Designing a minibinder against bacterial hydroxyacylglutathione hydrolase

A phenylalanine on one strand of bacterial hydroxyacylglutathione hydrolase lay beneath two helices of a 66-residue minibinder, in a hydrophobic patch edged with charged side chains. Every structure described here was predicted, and every binding outcome was inferred from those models rather than measured.

Target sequence: MPTRVLQDGDTINLGGREITALHTPGHSPGHLCFWEPQRGYLFTGDLVYKDTLFAYYPSTDPQAYLASLEKIALLPVKEVFPAHHSLDIQTEILIRMRDSFQQLKAKGKLHHGAGTFDYGDWAVWL

Starting binder: MIEIDLEFVVDKDDEDFSDEVDEQVEKIVERIKKKDGKDDVDDEQMKKLANLLRLYMSDKAVMEVQ

Backbone model:
Amino acid sequence: MPTRVLQDGDTINLGGREITALHTPGHSPGHLCFWEPQRGYLFTGDLVYKDTLFAYYPSTDPQAYLASLEKIALLPVKEVFPAHHSLDIQTEILIRMRDSFQQLKAKGKLHHGAGTFDYGDWAVWL
Amino acid sequence: MIEIDLEFVVDKDDEDFSDEVDEQVEKIVERIKKKDGKDDVDDEQMKKLANLLRLYMSDKAVMEVQ
Repeated sequence: MPTRVLQDGDTINLGGREITALHTPGHSPGHLCFWEPQRGYLFTGDLVYKDTLFAYYPSTDPQAYLASLEKIALLPVKEVFPAHHSLDIQTEILIRMRDSFQQLKAKGKLHHGAGTFDYGDWAVWL
Repeated sequence: MIEIDLEFVVDKDDEDFSDEVDEQVEKIVERIKKKDGKDDVDDEQMKKLANLLRLYMSDKAVMEVQ
């Protein structure tokens, strides 16, 4: 496979299974999720997982993180597959994370240095 | 749109994936095999998915904004 840069919306055909790359920055400028619309599978990489999300160091972007969560929350996701931690993770976490980041923004807390915010099964370190 | 043949060699010759990446990918593939059902699982398709996920989780595939 030649090296290539995946663009938002690019598809990858795996022989009867098609995966779509979605640009979802926040954890890093180039972060992607992979989306399989046929089965409703979302591969969330470093963006969504249980435990503590890291959004405090310079390469992270809390505002972009929220925009990315808003983008994936619109998808009819049936299963979330994170790069880290438990695969026992429910799709409602996408909505909960989006709502929590929106609340942090409304309170003026969605920026580097705001601290750690704990939501039970997940947290974010800003 | 670009179709990627995952049997091609990636330009980066260092294909050393961490144990953590390999373990997570294996768990994901096992979960998908169960969800898709035994009769709907294609071994070559799963190999390609696993390779994509390994590259992805090791930061070897990067979105460039220009």

That phenylalanine was the target's Phe43, covered by the binder's second and third helices, while a short binder strand ran beside the target's Gly30. Each variant made swaps in the parent, meaning the best binder so far.

Following tyrosine in place of Lys12, lysine in place of Asp36 and alanine in place of Val62, predicted binding was essentially unaltered. Position 36 lost its salt bridges to the target's Arg17 and Arg39, Tyr12 found no steady partner, and Ala62 only grazed the target. The contacts did not explain why losing the bridges was tolerated.

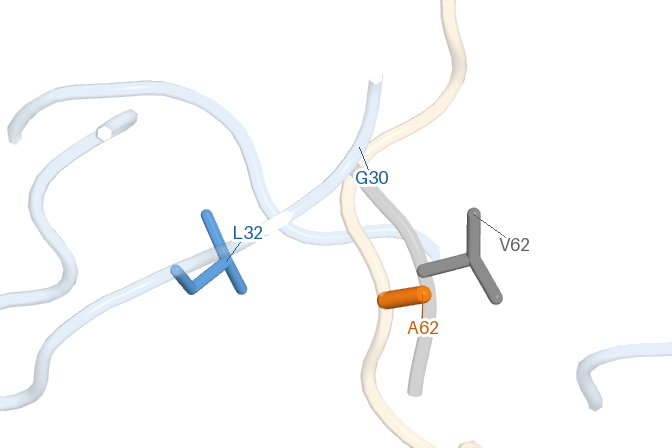
Alanine (orange) in place of Val62 (gray), with the target's Gly30 and Leu32 in blue. In every panel, a dashed line is a polar contact in that particular model; a bond that most other predictions lack is treated as absent in the text.

For the variant with aspartate in place of Arg31 and tryptophan in place of Tyr56, modelled binding probably persisted unchanged. Asp31 gave up a salt bridge to the target's Glu79. On the third helix, Trp56 still covered the target's Leu32, Phe34 and Phe43, suggesting room for a larger ring.

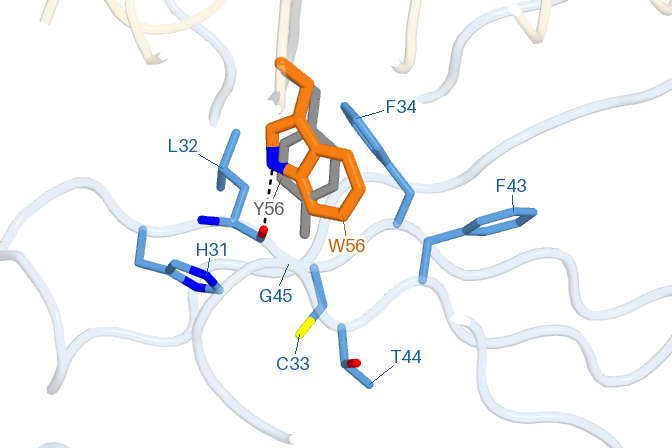
Tryptophan in place of Tyr56, with the target's Leu32, Phe34, Phe43 and Gly45.

With valine in place of Arg31 and tyrosine in place of Met63, predicted affinity was likely on par with the parent's. Val31 kept only the target's Phe81 as a partner. Tyr63 lost the strand's packing and backbone hydrogen bond at the target's Gly30, but the binder shifted and its Ile2 paired with the target's Leu6 backbone, perhaps compensating.

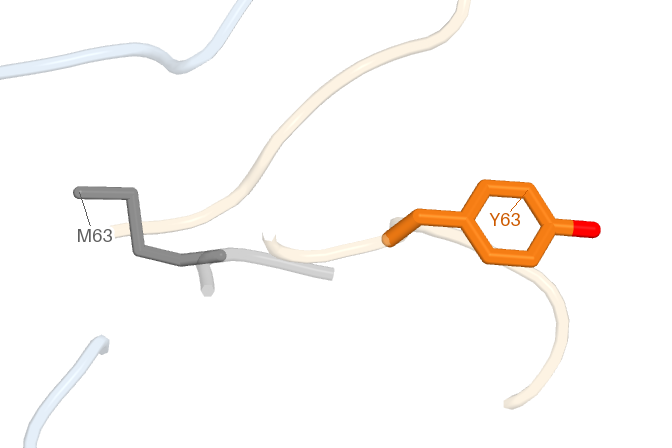
Tyrosine in place of Met63, with the old binder laid onto the new pose.

Histidine in place of Gln24 and tyrosine in place of Leu55 were evaluated together, and the computed effect was neutral. In a shifted pose, His24 kept a hydrogen bond to the target's Pro82 backbone, though not to His85, and still lay against Ala83 and His84. Position 55 made no lasting contact either way.

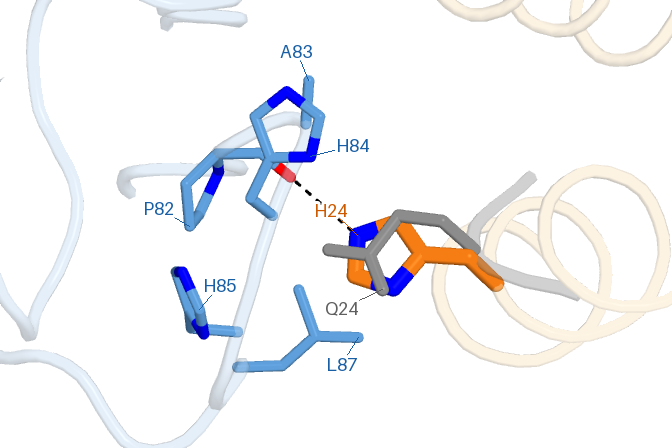
Histidine in place of Gln24, with the target's Pro82 through His85 and Leu87.

Following alanine in place of Phe8 and asparagine in place of Asp11, expected binding stayed about the same. The binder moved and lost Phe8's contact with the target's Pro2, while position 11 remained unengaged. These first-helix side chains apparently contributed little.

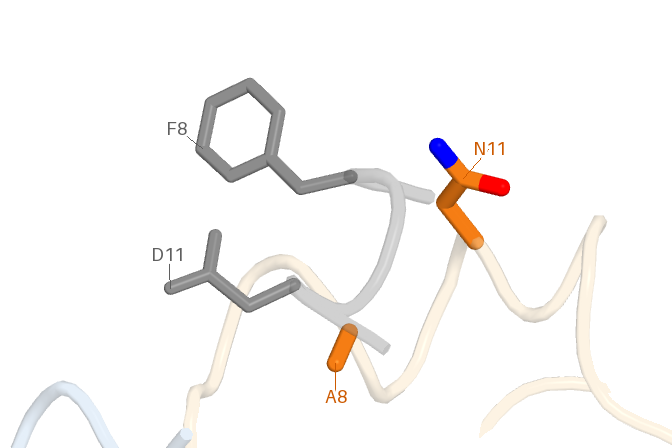
Alanine in place of Phe8 and asparagine in place of Asp11, with the old binder overlaid on the new pose.

For the variant with tryptophan in place of Lys35, histidine in place of Gln45 and aspartate in place of Ala61, modelled binding probably deteriorated. The pose shifted, and the target's Glu79 lost its salt bridges to binder positions 31 and 35. His45 let go of the target's Arg17, and Asp61 put a charge where alanine had brushed the target's Leu6. Any of these could have contributed.

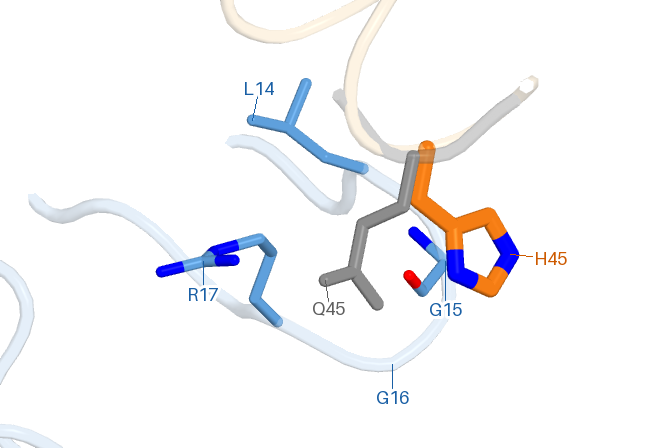
Histidine in place of Gln45, with the target's Leu14 through Arg17.

With valine in place of Ile2 and methionine in place of Lys27, predicted affinity likely matched the parent's. Both positions stayed peripheral, skimming the target near Thr11 and Leu87 respectively.

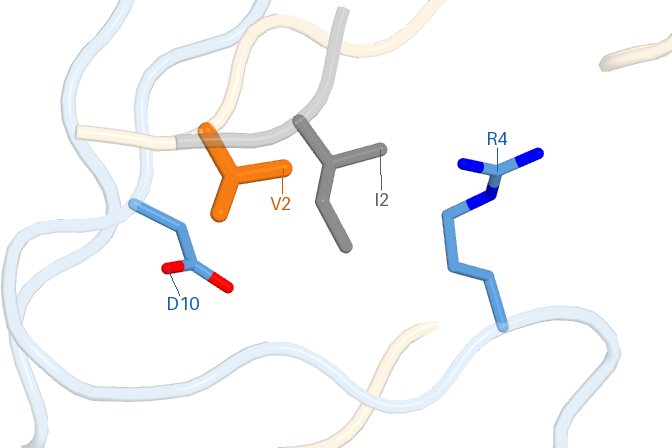
Valine in place of Ile2, with the target's Arg4 and Asp10.

Asparagine in place of Gln24 was evaluated alone, and the prediction was unfavorable. From the second helix, glutamine had hydrogen-bonded to the target's backbone at Pro82 and His85 and rested against Ala83 and His84. Asparagine managed only a bond to the Ala83 backbone. It carries the same amide on a shorter chain, so reach probably mattered.

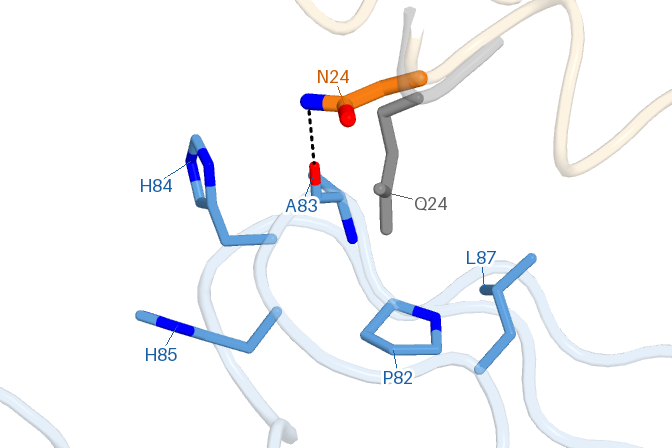
Asparagine in place of Gln24, with the target's Pro82 through His85 and Leu87.

Following tyrosine in place of Phe8 and phenylalanine in place of Tyr56, computed binding was much the same. Tyr8 left the target's Pro2. Lacking a hydroxyl, Phe56 lost tyrosine's hydrogen bonds to the target backbone but nestled against the target's Leu6, Leu32 and Phe34, suggesting that the ring mattered more.

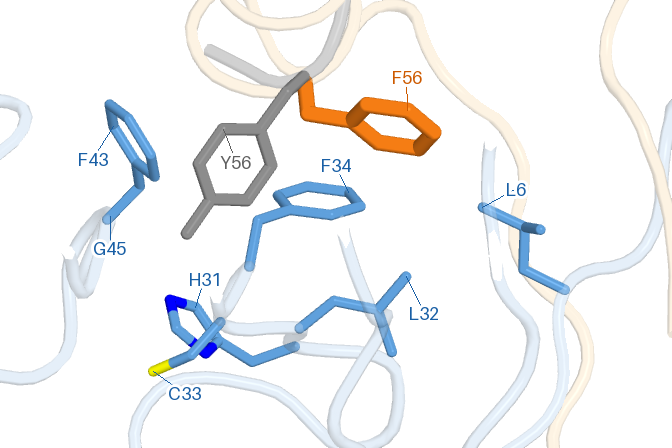
Phenylalanine in place of Tyr56, with the target's Leu6, Leu32, Phe34 and Phe43.

For the variant with glutamate in place of Asp36 and alanine in place of Met63, modelled binding probably improved. The longer Glu36 kept the salt bridges to the target's Arg17 and Arg39 and added packing against its Tyr41. Ala63 touched less than methionine had but preserved the backbone bond to the target's Gly30. Neither swap was tested alone, and both passed into the new parent.

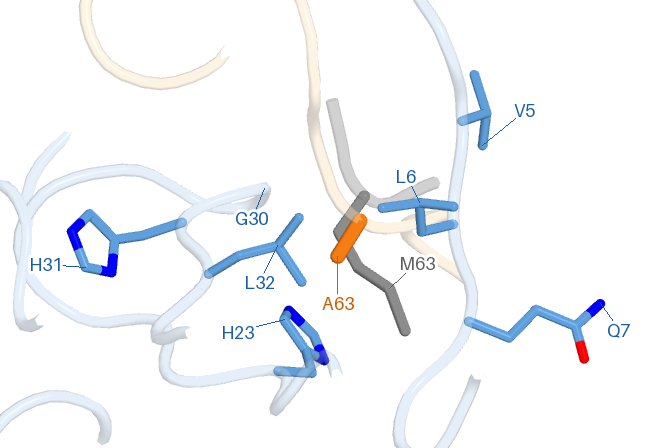
Alanine in place of Met63, with the target's Leu6, His23, Gly30 and Leu32.

With isoleucine in place of Met57 and lysine in place of Asp59, predicted affinity was likely level with the new parent's. Ile57 still leaned on the target's Ala83. Lys59 removed a like-charge pairing with the target's Asp46 but formed no steady contact, perhaps explaining the lack of benefit.

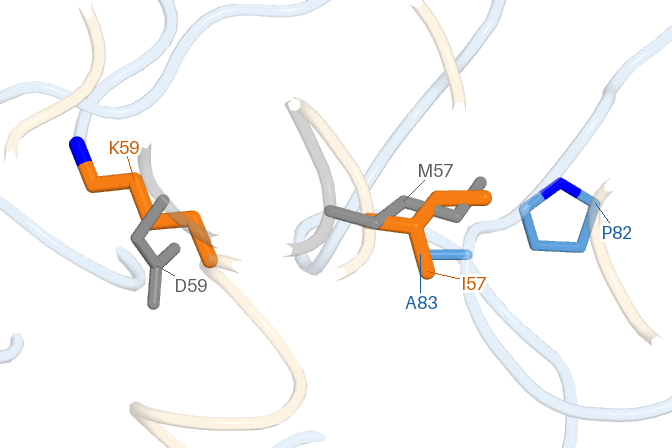
Isoleucine in place of Met57 and lysine in place of Asp59, with the target's Pro82 and Ala83.

Leucine in place of Lys48 was evaluated, and the computed effect was neutral. Either side chain lay against the target's Leu14 from the third helix, so lysine's hydrocarbon stem may already have done the job.

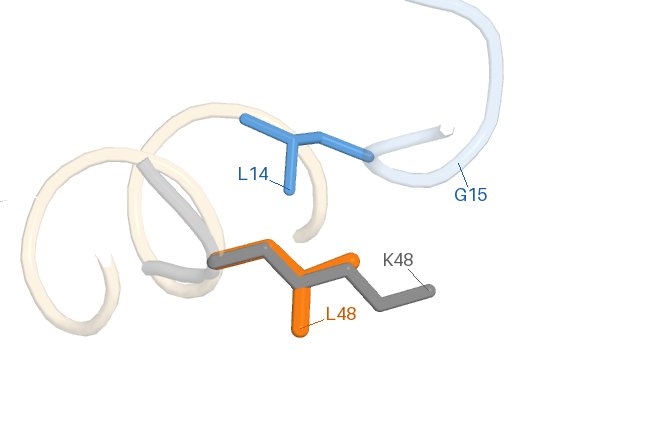
Leucine in place of Lys48, with the target's Leu14 and Gly15.

Following alanine in place of Glu15, aspartate in place of Glu20 and valine in place of Ala63, predicted binding was reduced. Positions 15 and 20 lost touch with the target's Met1 and His84. Val63 lost the backbone bond to the target's Gly30, and the binder's Lys60 came unpaired from the target's Arg4. A branched side chain may have fitted poorly here, though its effect was not isolated.

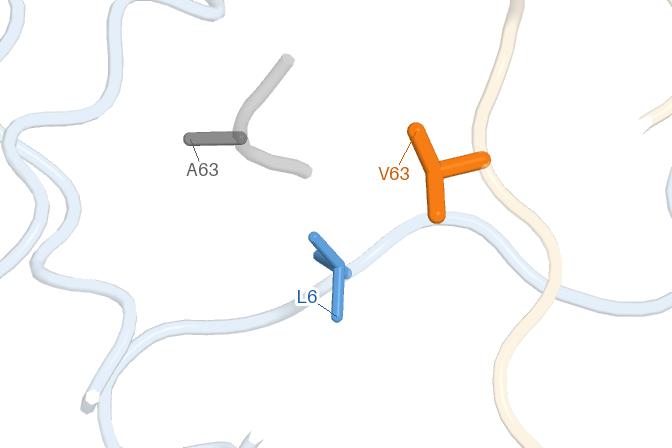
Valine in place of Ala63 near the target's Leu6, with the old binder laid onto the new pose.

For the variant with lysine in place of Arg31, modelled binding probably improved. Lysine kept the salt bridge to the target's Glu79 and the packing against Phe81 and Leu87. It also restored a hydrogen bond to the Leu87 backbone, which arginine had made in the starting design but not in this parent. The smaller charged tip may have served both partners more easily, and the swap was carried forward.

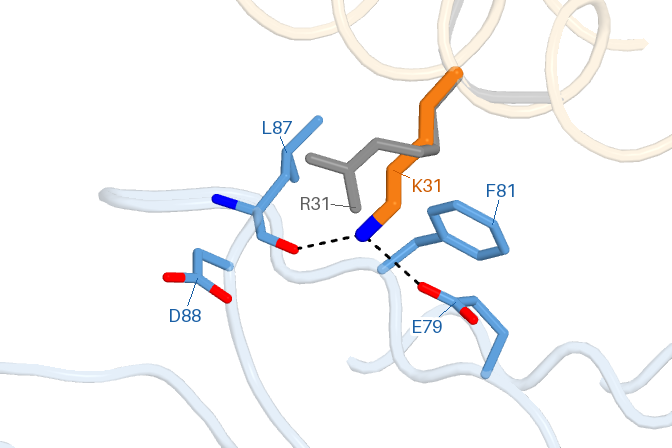
Lysine in place of Arg31, with the target's Glu79, Phe81, Leu87 and Asp88.

With alanine in place of Lys12, leucine in place of Lys48 and isoleucine in place of Ala61, predicted binding was likely tighter than the parent's. Ile61 settled against the target's Leu6 and Phe34, where alanine had made only glancing contact. Ala12 merely brushed the target's Met1, and Leu48, neutral alone earlier, stayed on the target's Leu14. Hydrophobic filling by Ile61 was a plausible but unproven cause, and all three swaps joined the parent.

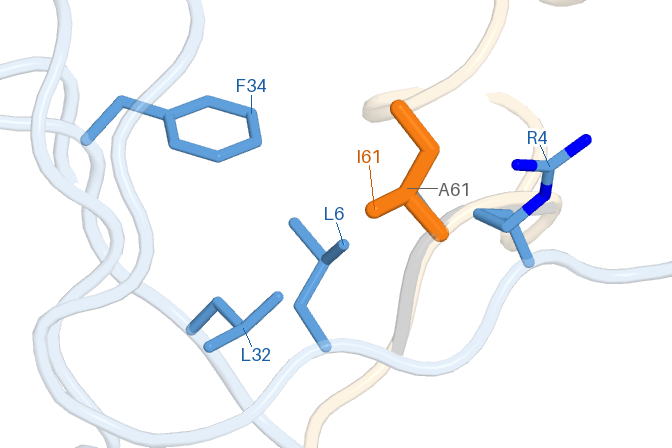
Isoleucine in place of Ala61, with the target's Arg4, Leu6, Leu32 and Phe34.

Isoleucine in place of Val65 was evaluated, and the prediction was neutral. In the binder's tail, both residues rested on the target's Pro29, and the extra carbon found no new partner. Valine stayed.

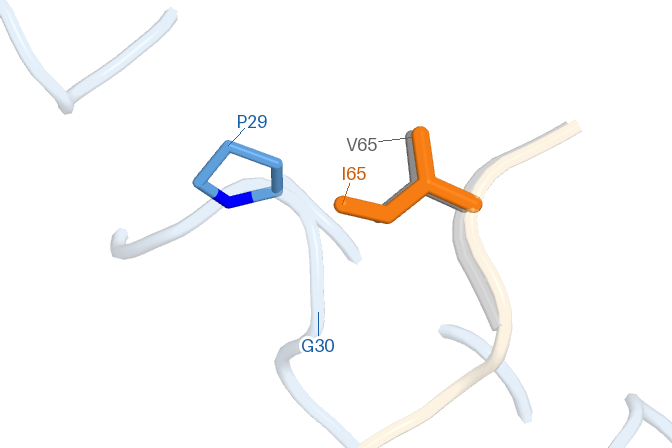
Isoleucine in place of Val65, with the target's Pro29 and Gly30.

The best design carried Ala12, Lys31, Glu36, Leu48, Ile61 and Ala63, and it was predicted to bind far better than the starting one.

Final binder: MIEIDLEFVVDADDEDFSDEVDEQVEKIVEKIKKKEGKDDVDDEQMKLLANLLRLYMSDKIVAEVQ

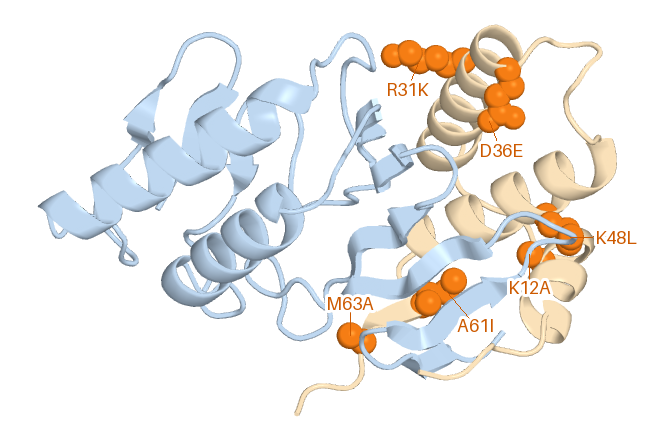
The final complex, with the target pale blue, the binder pale orange and the changed side chains as orange spheres.

Overall, the predictions favored a hydrophobic center, with the binder's Ile28, Ile32, Leu49, Leu52 and Leu53 covering the target's Leu14, Phe34, Phe43 and Phe81, although those binder positions were never varied. Every aromatic ring tried at binder position 56 was tolerated. At the rim, the favored binder had glutamine's reach at 24, lysines at 31 and 35 facing the target's Glu79, and glutamate at 36 facing its Arg17 and Arg39. Its strand combined a bulky hydrophobic residue at 61 with a small one at 63, keeping the backbone paired with the target.

The clearest thing to avoid was shortening the binder's Gln24 to asparagine. Less certainly, since these swaps came in groups, the predictions argued against tryptophan at 35, histidine at 45, an acid at 61 and valine at 63.